# Mutating a minibinder against a bacteriocin immunity protein

The target is a bacteriocin immunity protein from Thermoprotei.

Target sequence: MNSLEKKKNEIIRLIDDSKQNGRKIAFYSDPLVVEILDKIYELWEKNNREGIPLDYASPDQIDVLYNLALKYSRVSDSEAWALYLRRTVYGTEKENESKNKKSRLRSFLRFI

Starting binder: SPELLSEEELDESMEDFVEFLEEEGFTPEQQVSIADYFIRRIKKRLKTNLTKEQRKAYEKALKFMEDFKKKKEAEQ

Predicted starting complex, target first:
């Protein structure tokens, strides 16, 4: 099994086979992961879903996903859910829109 | 940011925190996990050099988060 295949298998083992749902959510909500997965799922679809989506990732994309999988594999479940909460609060929008409530919540989350 | 929240901002923020978790559909189990994380962070902050006002604010936030966690544990 070559180095690239080993990394693909490790990503699956660390994330998809994990029993920690927080870990999965934290990984799949990472902006870099979202960006890469959008691209490779499109290629996988174009190829009649043959194989798995990771088969369509470049070596560089696999390296990024693997390093992120390692990162999130070291995060406790409670930290992963808190990270997802922060992304949900911060990931909406810049500011034209909404409101004091979100701004206060962002400040609170930075405080604690 | 190291900026201190006013008493009023802290009170409002704690209410907003609970409302946001409910509105986004976090389960009680997920809310307990989130509370656990923030309890540990606040305790770590309390071990640092804090002004009297900062310490009071963090102690208030800790009490809130511990009470919140206990409430959500009872809902599991």
């Amino acid at each position: 099994m070559n180095s690239l295949e080993k990394k693909k298998n490790e990503i699956i083992r660390l994330i998809d086979d994990s029993k920690q749902n927080g870990r999965k959510i934290a990984f799949y909500s990472d902006p870099l992961v979202v960006e890469i997965l959008d691209k490779i799922y499109e290629l996988w679809e174009k190829n009649n879903r043959e194989g798995i989506p990771l088969d369509y990732a470049s070596p560089d994309q696999i390296d990024v996903l693997y390093n992120l999988a390692l990162k999130y594999s070291r995060v406790s479940d409670s930290e992963a859910w808190a990270l997802y909460l922060r992304r949900t609060v911060y990931g909406t929008e810049k500011e034209n829109e909404s409101k004091n409530k979100k701004s206060r919540l962002r400040s609170f989350l930075r405080f604690i | 940011s190291p900026e201190l929240l006013s008493e009023e901002e802290l009170d409002e923020s704690m209410e907003d925190f609970v409302e946001f978790l409910e509105e986004e559909g976090f389960t009680p189990e997920q809310q307990v996990s989130i509370a656990d994380y923030f309890i540990r962070r606040i305790k770590k902050r309390l071990k640092t050099n804090l002004t009297k006002e900062q310490r009071k604010a963090y102690e208030k936030a800790l009490k809130f988060m511990e009470d919140f966690k206990k409430k959500k544990e009872a809902e599991q």

All structures and outcomes here are computed rather than measured, so every statement about binding is a prediction.

## The target's C-terminal tip

Problem: What do F38Y, I42T and A57Q do to the starting binder?

Solution: The modelled interface improves, and this mutant becomes the parent for further mutation. In binder helix 2, Y38 keeps the old ring's packing against target A82, L109 and I112, and adds a hydrogen bond to R86. The smaller T42 only grazes target I112, while Q57 in helix 3 still meets target F111. The new hydroxyl plausibly helps, but its effect is not isolated.

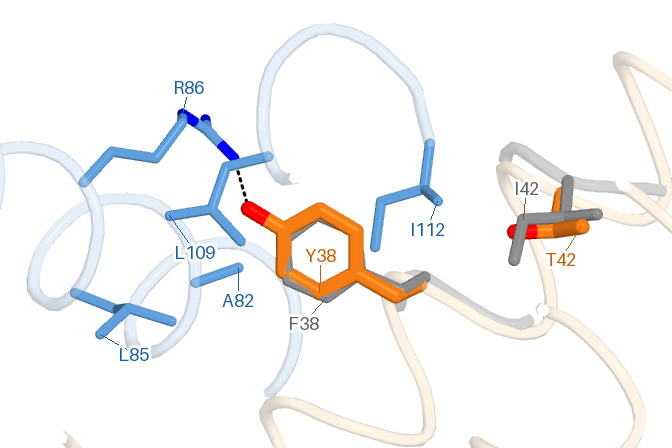
F38Y and I42T near target A82, R86, L109 and I112, with old side chains gray, new ones orange and target residues blue. Here and below, any dashes link polar atoms that lie close in one sampled model; the discussion ignores those that don't recur across predictions.

## Along binder helix 1

Problem: How does the parent respond to D16Q and F20Y?

Solution: The pair is predicted to be beneficial and is carried forward. Binder position 16 trades a salt bridge with target R104 for packing on K101 and a hydrogen bond to the L105 backbone. Binder Y20 retains its ring contacts, reaches target K102 and hydrogen-bonds to target T88. Either new polar group could contribute.

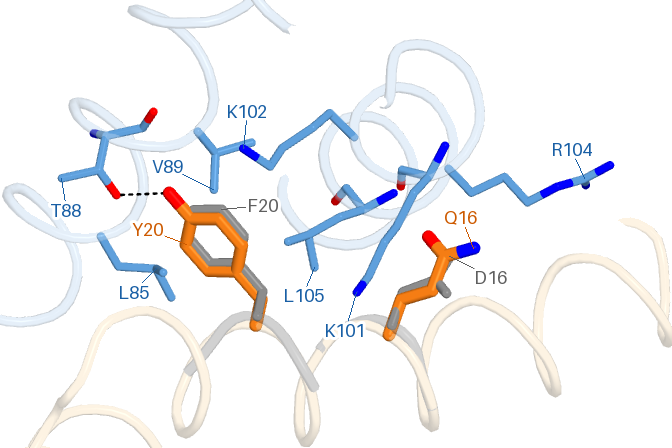
F20Y and D16Q beside target T88, K101, K102, R104 and L105.

Problem: What follows from S13G, E24M and R40K?

Solution: The modelled interface improves, making this the new parent. Binder G13 gives up serine's hydrogen bond to the target R104 backbone. M24 packs against target Y72 and bonds through its backbone to K71, where glutamate had no lasting partner. In helix 2, position 40 exchanges a hydrogen bond to target S78 for a salt bridge with D60. The binder also shifts, moving Y20's hydrogen bond from target T88 to D30, so the gain may reflect the whole new arrangement.

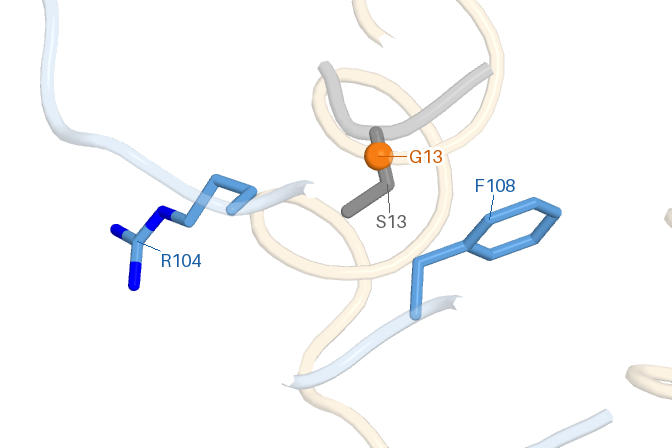
S13G near target R104 and F108, with the old binder laid onto the new pose.

## The binder's first loop and helix 2

Problem: What happens with Q16S, F26L and Y37E?

Solution: They are predicted to be strongly deleterious, and the parent stays. The mutant cannot be placed reliably, leaving only the parent's contacts as clues. There, Q16 bonds to the target backbone, loop residue F26 rests against target L68 and K71, and Y37 covers target I36, D60, Q61 and V64. Smaller side chains may forfeit these contacts, and glutamate may repel D60.

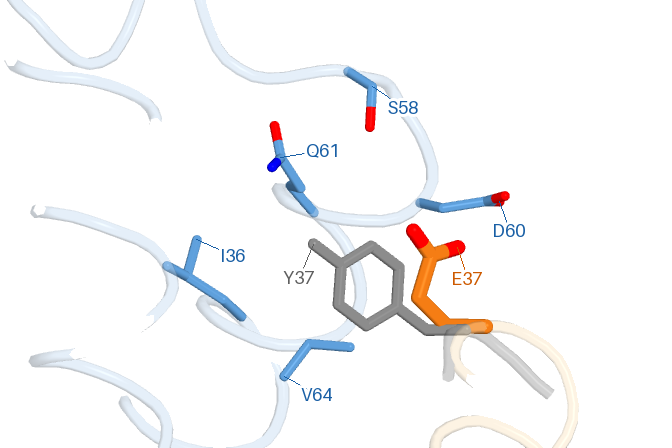
Y37E laid onto the parent's pose, near target I36, D60, Q61 and V64.

Problem: How do F26M and Y38L fare together?

Solution: The modelled interface deteriorates sharply. Binder L38 still meets target L109 and I112 but loses L32 and the hydrogen bond to E35. The pose moves, putting M26 against target W81 and Y84 and breaking Y20's bond to target D30. One or both aromatic rings may help hold the parent's orientation.

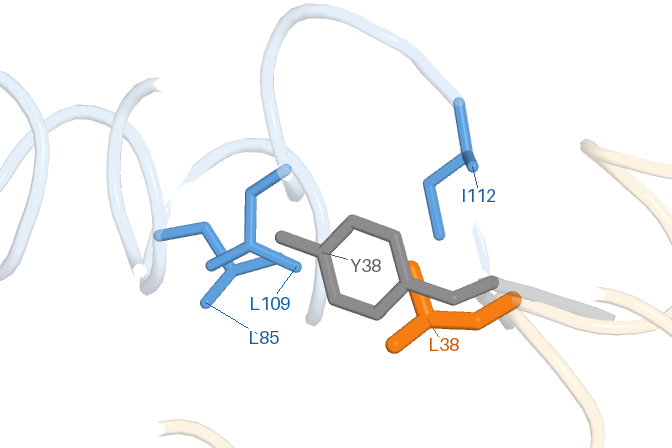
Y38L near target L85, L109 and I112, with the old binder laid onto the new pose.

## The binder's N-terminal stretch and charged contacts

Problem: What is the effect of L5V, E19K and R41V?

Solution: The prediction is deleterious. In helix 2, valine cannot reproduce R41's salt bridge with target E35 or its bonds to the backbone of L109 and I112. Reversing the charge at binder position 19 removes the bridge to target K101. In the N-terminal loop, V5 keeps target F111 but loses F108. Any of these losses could matter.

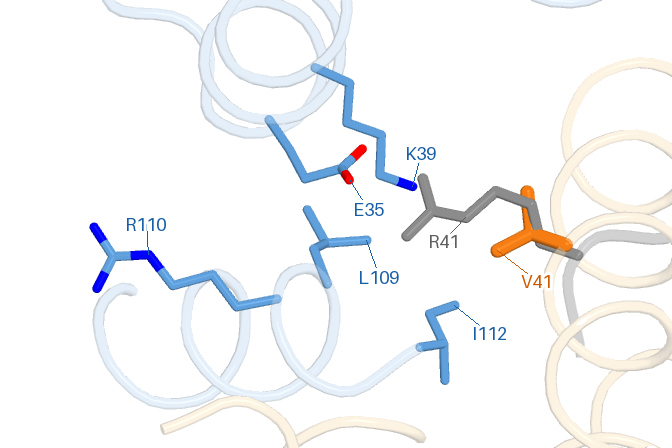
R41V beside target E35, K39, L109 and I112.

Problem: Where do L5F, E9P and E19D take the parent?

Solution: The modelled interface deteriorates. Binder P9 loses the salt bridge to target R104 and may disturb helix 1. D19 keeps its negative charge yet loses target K101, suggesting that reach matters too. F5, though larger than leucine, retains only target F111.

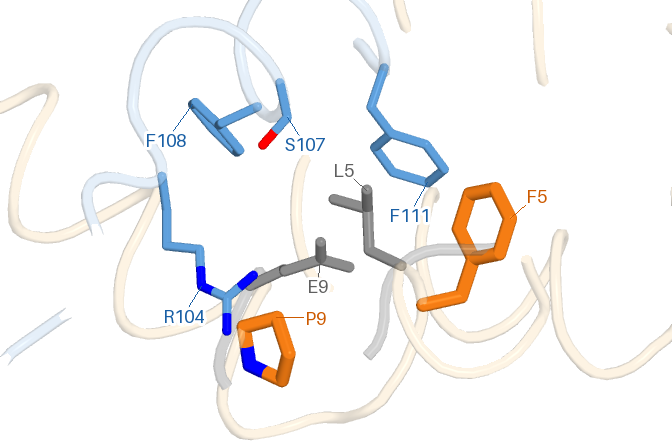
L5F and E9P near target R104, F108 and F111.

Problem: What comes of E9K, L10Y and Y37R?

Solution: This mutant is predicted to be highly deleterious, with no dependable placement on the target. Judging from the parent, K9 would face the like charge of target R104, Y10 might crowd target F108, and R37 would replace a well-packed ring with a flexible, charged chain.

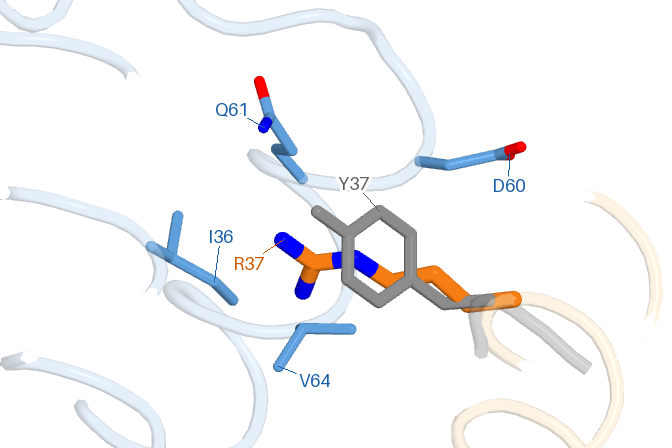
Y37R laid onto the parent's pose, beside target I36, D60, Q61 and V64.

Problem: How do L5F, L10A and Q30R affect the interface?

Solution: It deteriorates greatly in the model. Binder F5 adds contact with target S107, but A10 in helix 1 scarcely reaches F108, on which leucine packed. R30 in helix 2 only brushes target N67, as glutamine did. Binder Y37 and Y38 also lose their hydrogen bonds, so the cost may extend beyond local packing.

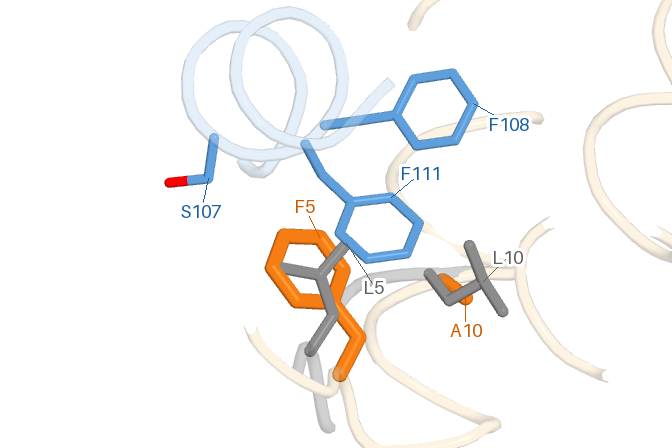
L5F and L10A near target S107, F108 and F111.

## Aromatic side chains across the binding face

Problem: What changes with E9Q and Y37F?

Solution: The pair is predicted to be deleterious. Both side chains keep their packing, but binder Q9 loses the salt bridge to target R104 and F37 loses the hydrogen bond to target Q61. Similar shape appears insufficient, although the missing charge and missing hydroxyl cannot be weighed separately.

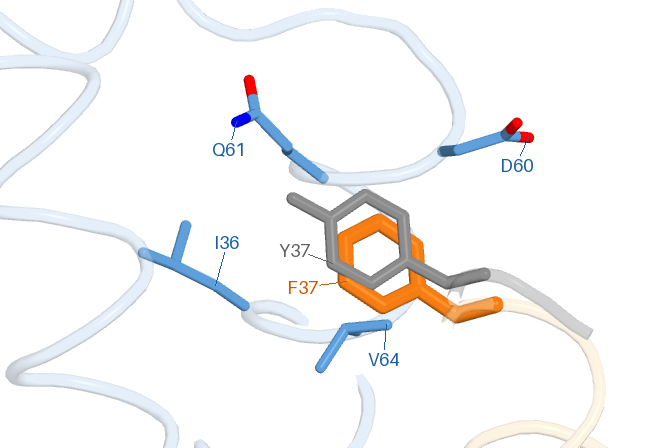
Y37F beside target I36, D60, Q61 and V64.

Problem: What results from L5F, E12H and Y38I?

Solution: The modelled interface deteriorates markedly. Binder I38 keeps only target I112, losing L32, L109 and the bond to E35; a short, branched chain probably cannot span this site. In helix 1, H12 still touches target R104 but forms no salt bridge. F5's added contact with target S107 does not compensate.

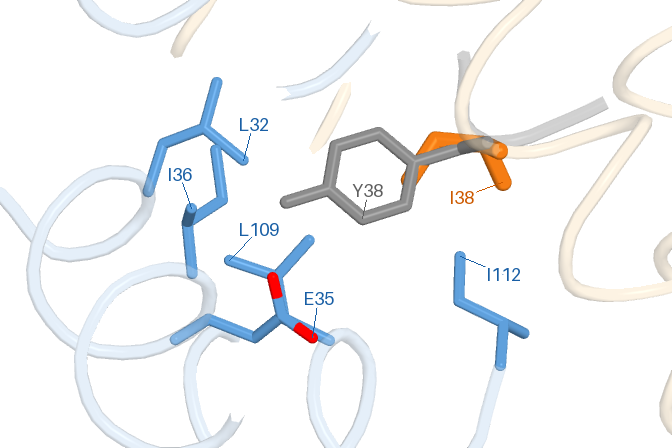
Y38I near target L32, E35, L109 and I112.

Problem: How does a mutant with F17L and T42I compare?

Solution: It is predicted to be about neutral, so the parent is retained. In binder helix 1, L17 keeps target L105 but loses F108 and L109, while I42 restores packing on target I112. These effects may cancel, or each may be small. Binder Y38's bond to target E35 also disappears, which cautions against treating that bond as essential.

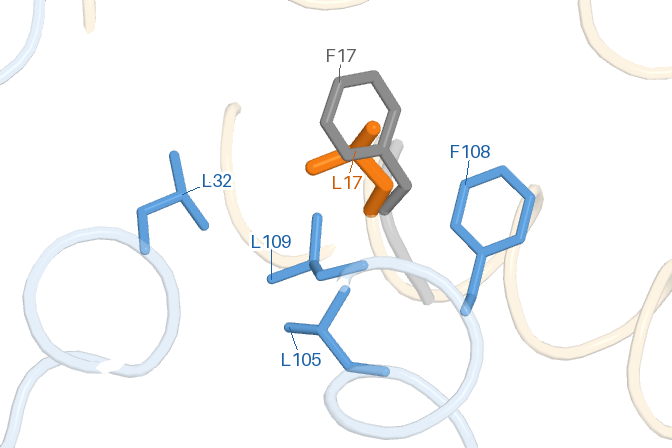
F17L beside target L105, F108 and L109.

Problem: What do L5E, E19D and F26K bring?

Solution: A strongly deleterious prediction follows, and the model finds no convincing pose. In the parent's arrangement, binder E5 would put a charge against the nonpolar rings of target F108 and F111, while K26 would approach the positive target K71. D19 may again fall short of target K101.

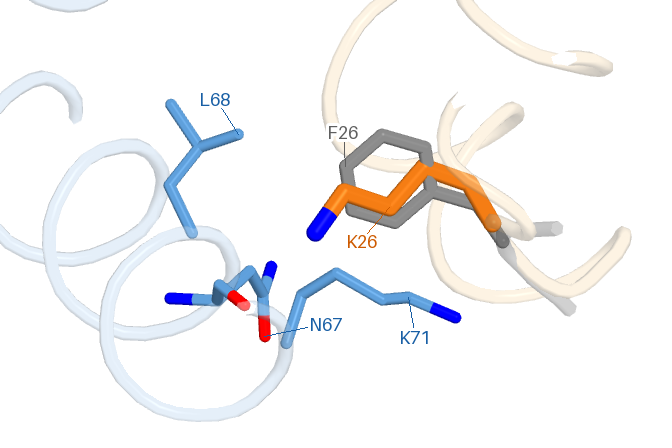
F26K laid onto the parent's pose, near target N67, L68 and K71.

Problem: How do Q16M, Y20R and Y38F play out?

Solution: The modelled interface deteriorates. Binder M16 packs on target K101 and L105 but lacks the amide that bonded to the target backbone. R20 gains a salt bridge with target D30, perhaps offset by the nearby positive charge of target R87. F38 keeps its packing without the bond to target E35.

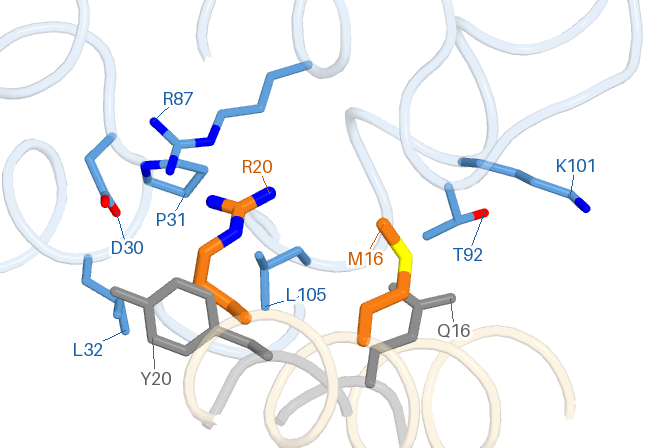
Y20R and Q16M near target D30, R87, K101 and L105.

## Around target F108

Problem: What is the outcome of L10Y, Q57T and A61V?

Solution: Together they are predicted to be severely deleterious. Binder Y10 hardly contacts target F108, and V61 in helix 3 meets target I112 where alanine met F108. T57 stays against target F111. Binder E9, E12 and Q16 also lose contacts with target R104, so the added bulk may disturb how helix 1 sits.

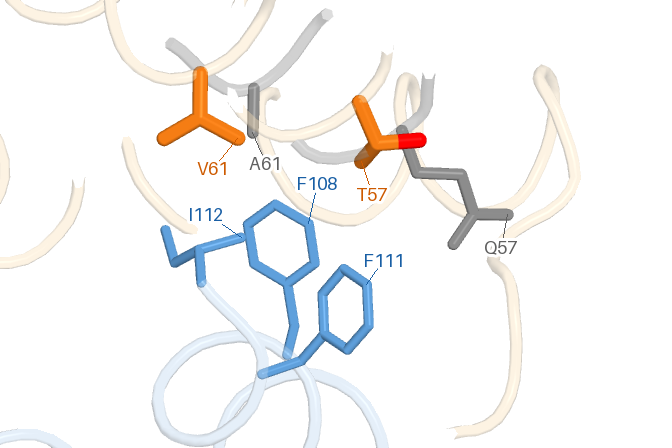
A61V and Q57T beside target F108, F111 and I112.

Problem: What happens when E12Q, G13Y and Y38F are combined?

Solution: The modelled interface deteriorates steeply, leaving no trustworthy pose. The parent's G13 lies close to target R104, L105 and F108, where tyrosine may not fit. The other mutations remove the charge that pairs with target R104 and the hydroxyl that reaches target E35.

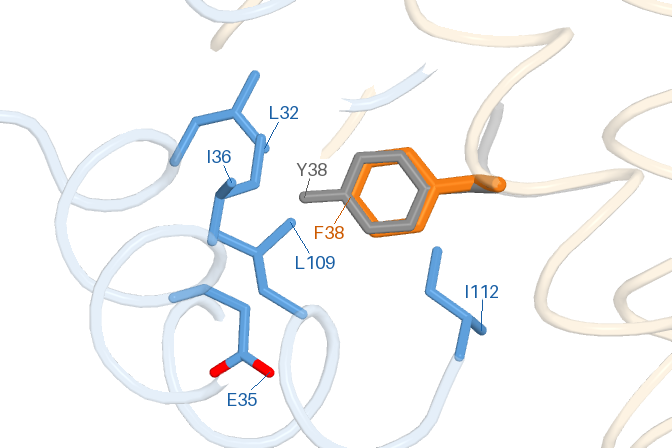
Y38F near target L32, E35, L109 and I112.

Problem: How does the parent take G13Y, Y38V and A61F?

Solution: The mutant is predicted to be strongly deleterious, and its placement is again uncertain. Large rings at binder positions 13 and 61 could crowd target F108, while V38 probably cannot cover the surface that tyrosine does. The individual costs remain unresolved.

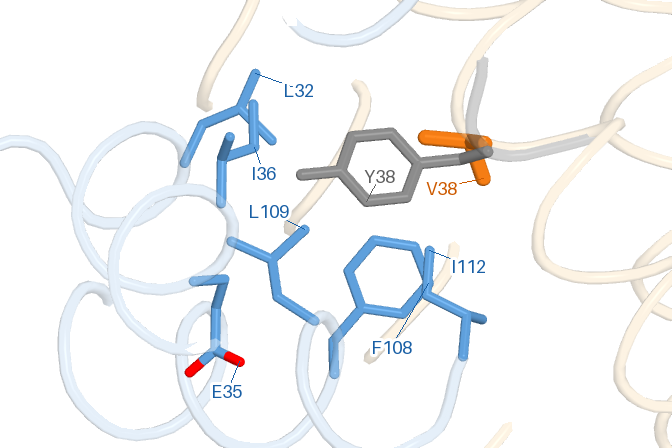
Y38V near target L32, E35, F108, L109 and I112.

## The whole interface

The best design carries S13G, D16Q, F20Y, E24M, F38Y, R40K, I42T and A57Q. Its interface is modelled with confidence and is predicted to be far better than that of the starting binder.

Final binder: SPELLSEEELDEGMEQFVEYLEEMGFTPEQQVSIADYYIKRTKKRLKTNLTKEQRKQYEKALKFMEDFKKKKEAEQ

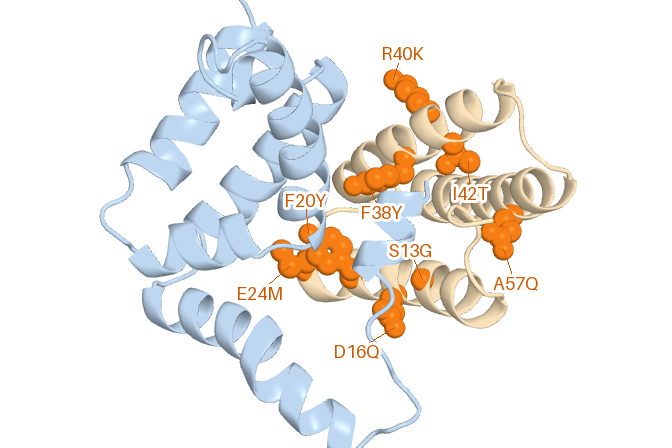
The final complex, with the target pale blue, the binder pale orange and side chains that differ from the start as orange spheres.

Because mutations come in groups, preferences at single positions are inferences. The predictions favor nonpolar cover for target L105, F108, L109 and F111, supplied by binder L5, L10, M14, F17 and Y58, with small residues at 13 and 61. Leucine at 17 is tolerated alongside isoleucine at 42.

They also favor tyrosines at binder positions 20, 37 and 38, which combine ring packing with hydrogen bonds to target D30, Q61 and E35, respectively. Binder M24 and F26 suit the target patch of L68, K71 and Y72, while Q16 offers an amide to the target backbone. The preferred charges are complementary: binder glutamates at 9, 12 and 19 face target R104 and K101, and binder K40 and R41 face target D60 and E35.

The predictions disfavor combinations that add bulk at binder positions 13 or 61, remove the rings at 26, 37 or 38, replace the leucines at 5 or 10, or neutralize, reverse or shorten the side chains forming these salt bridges.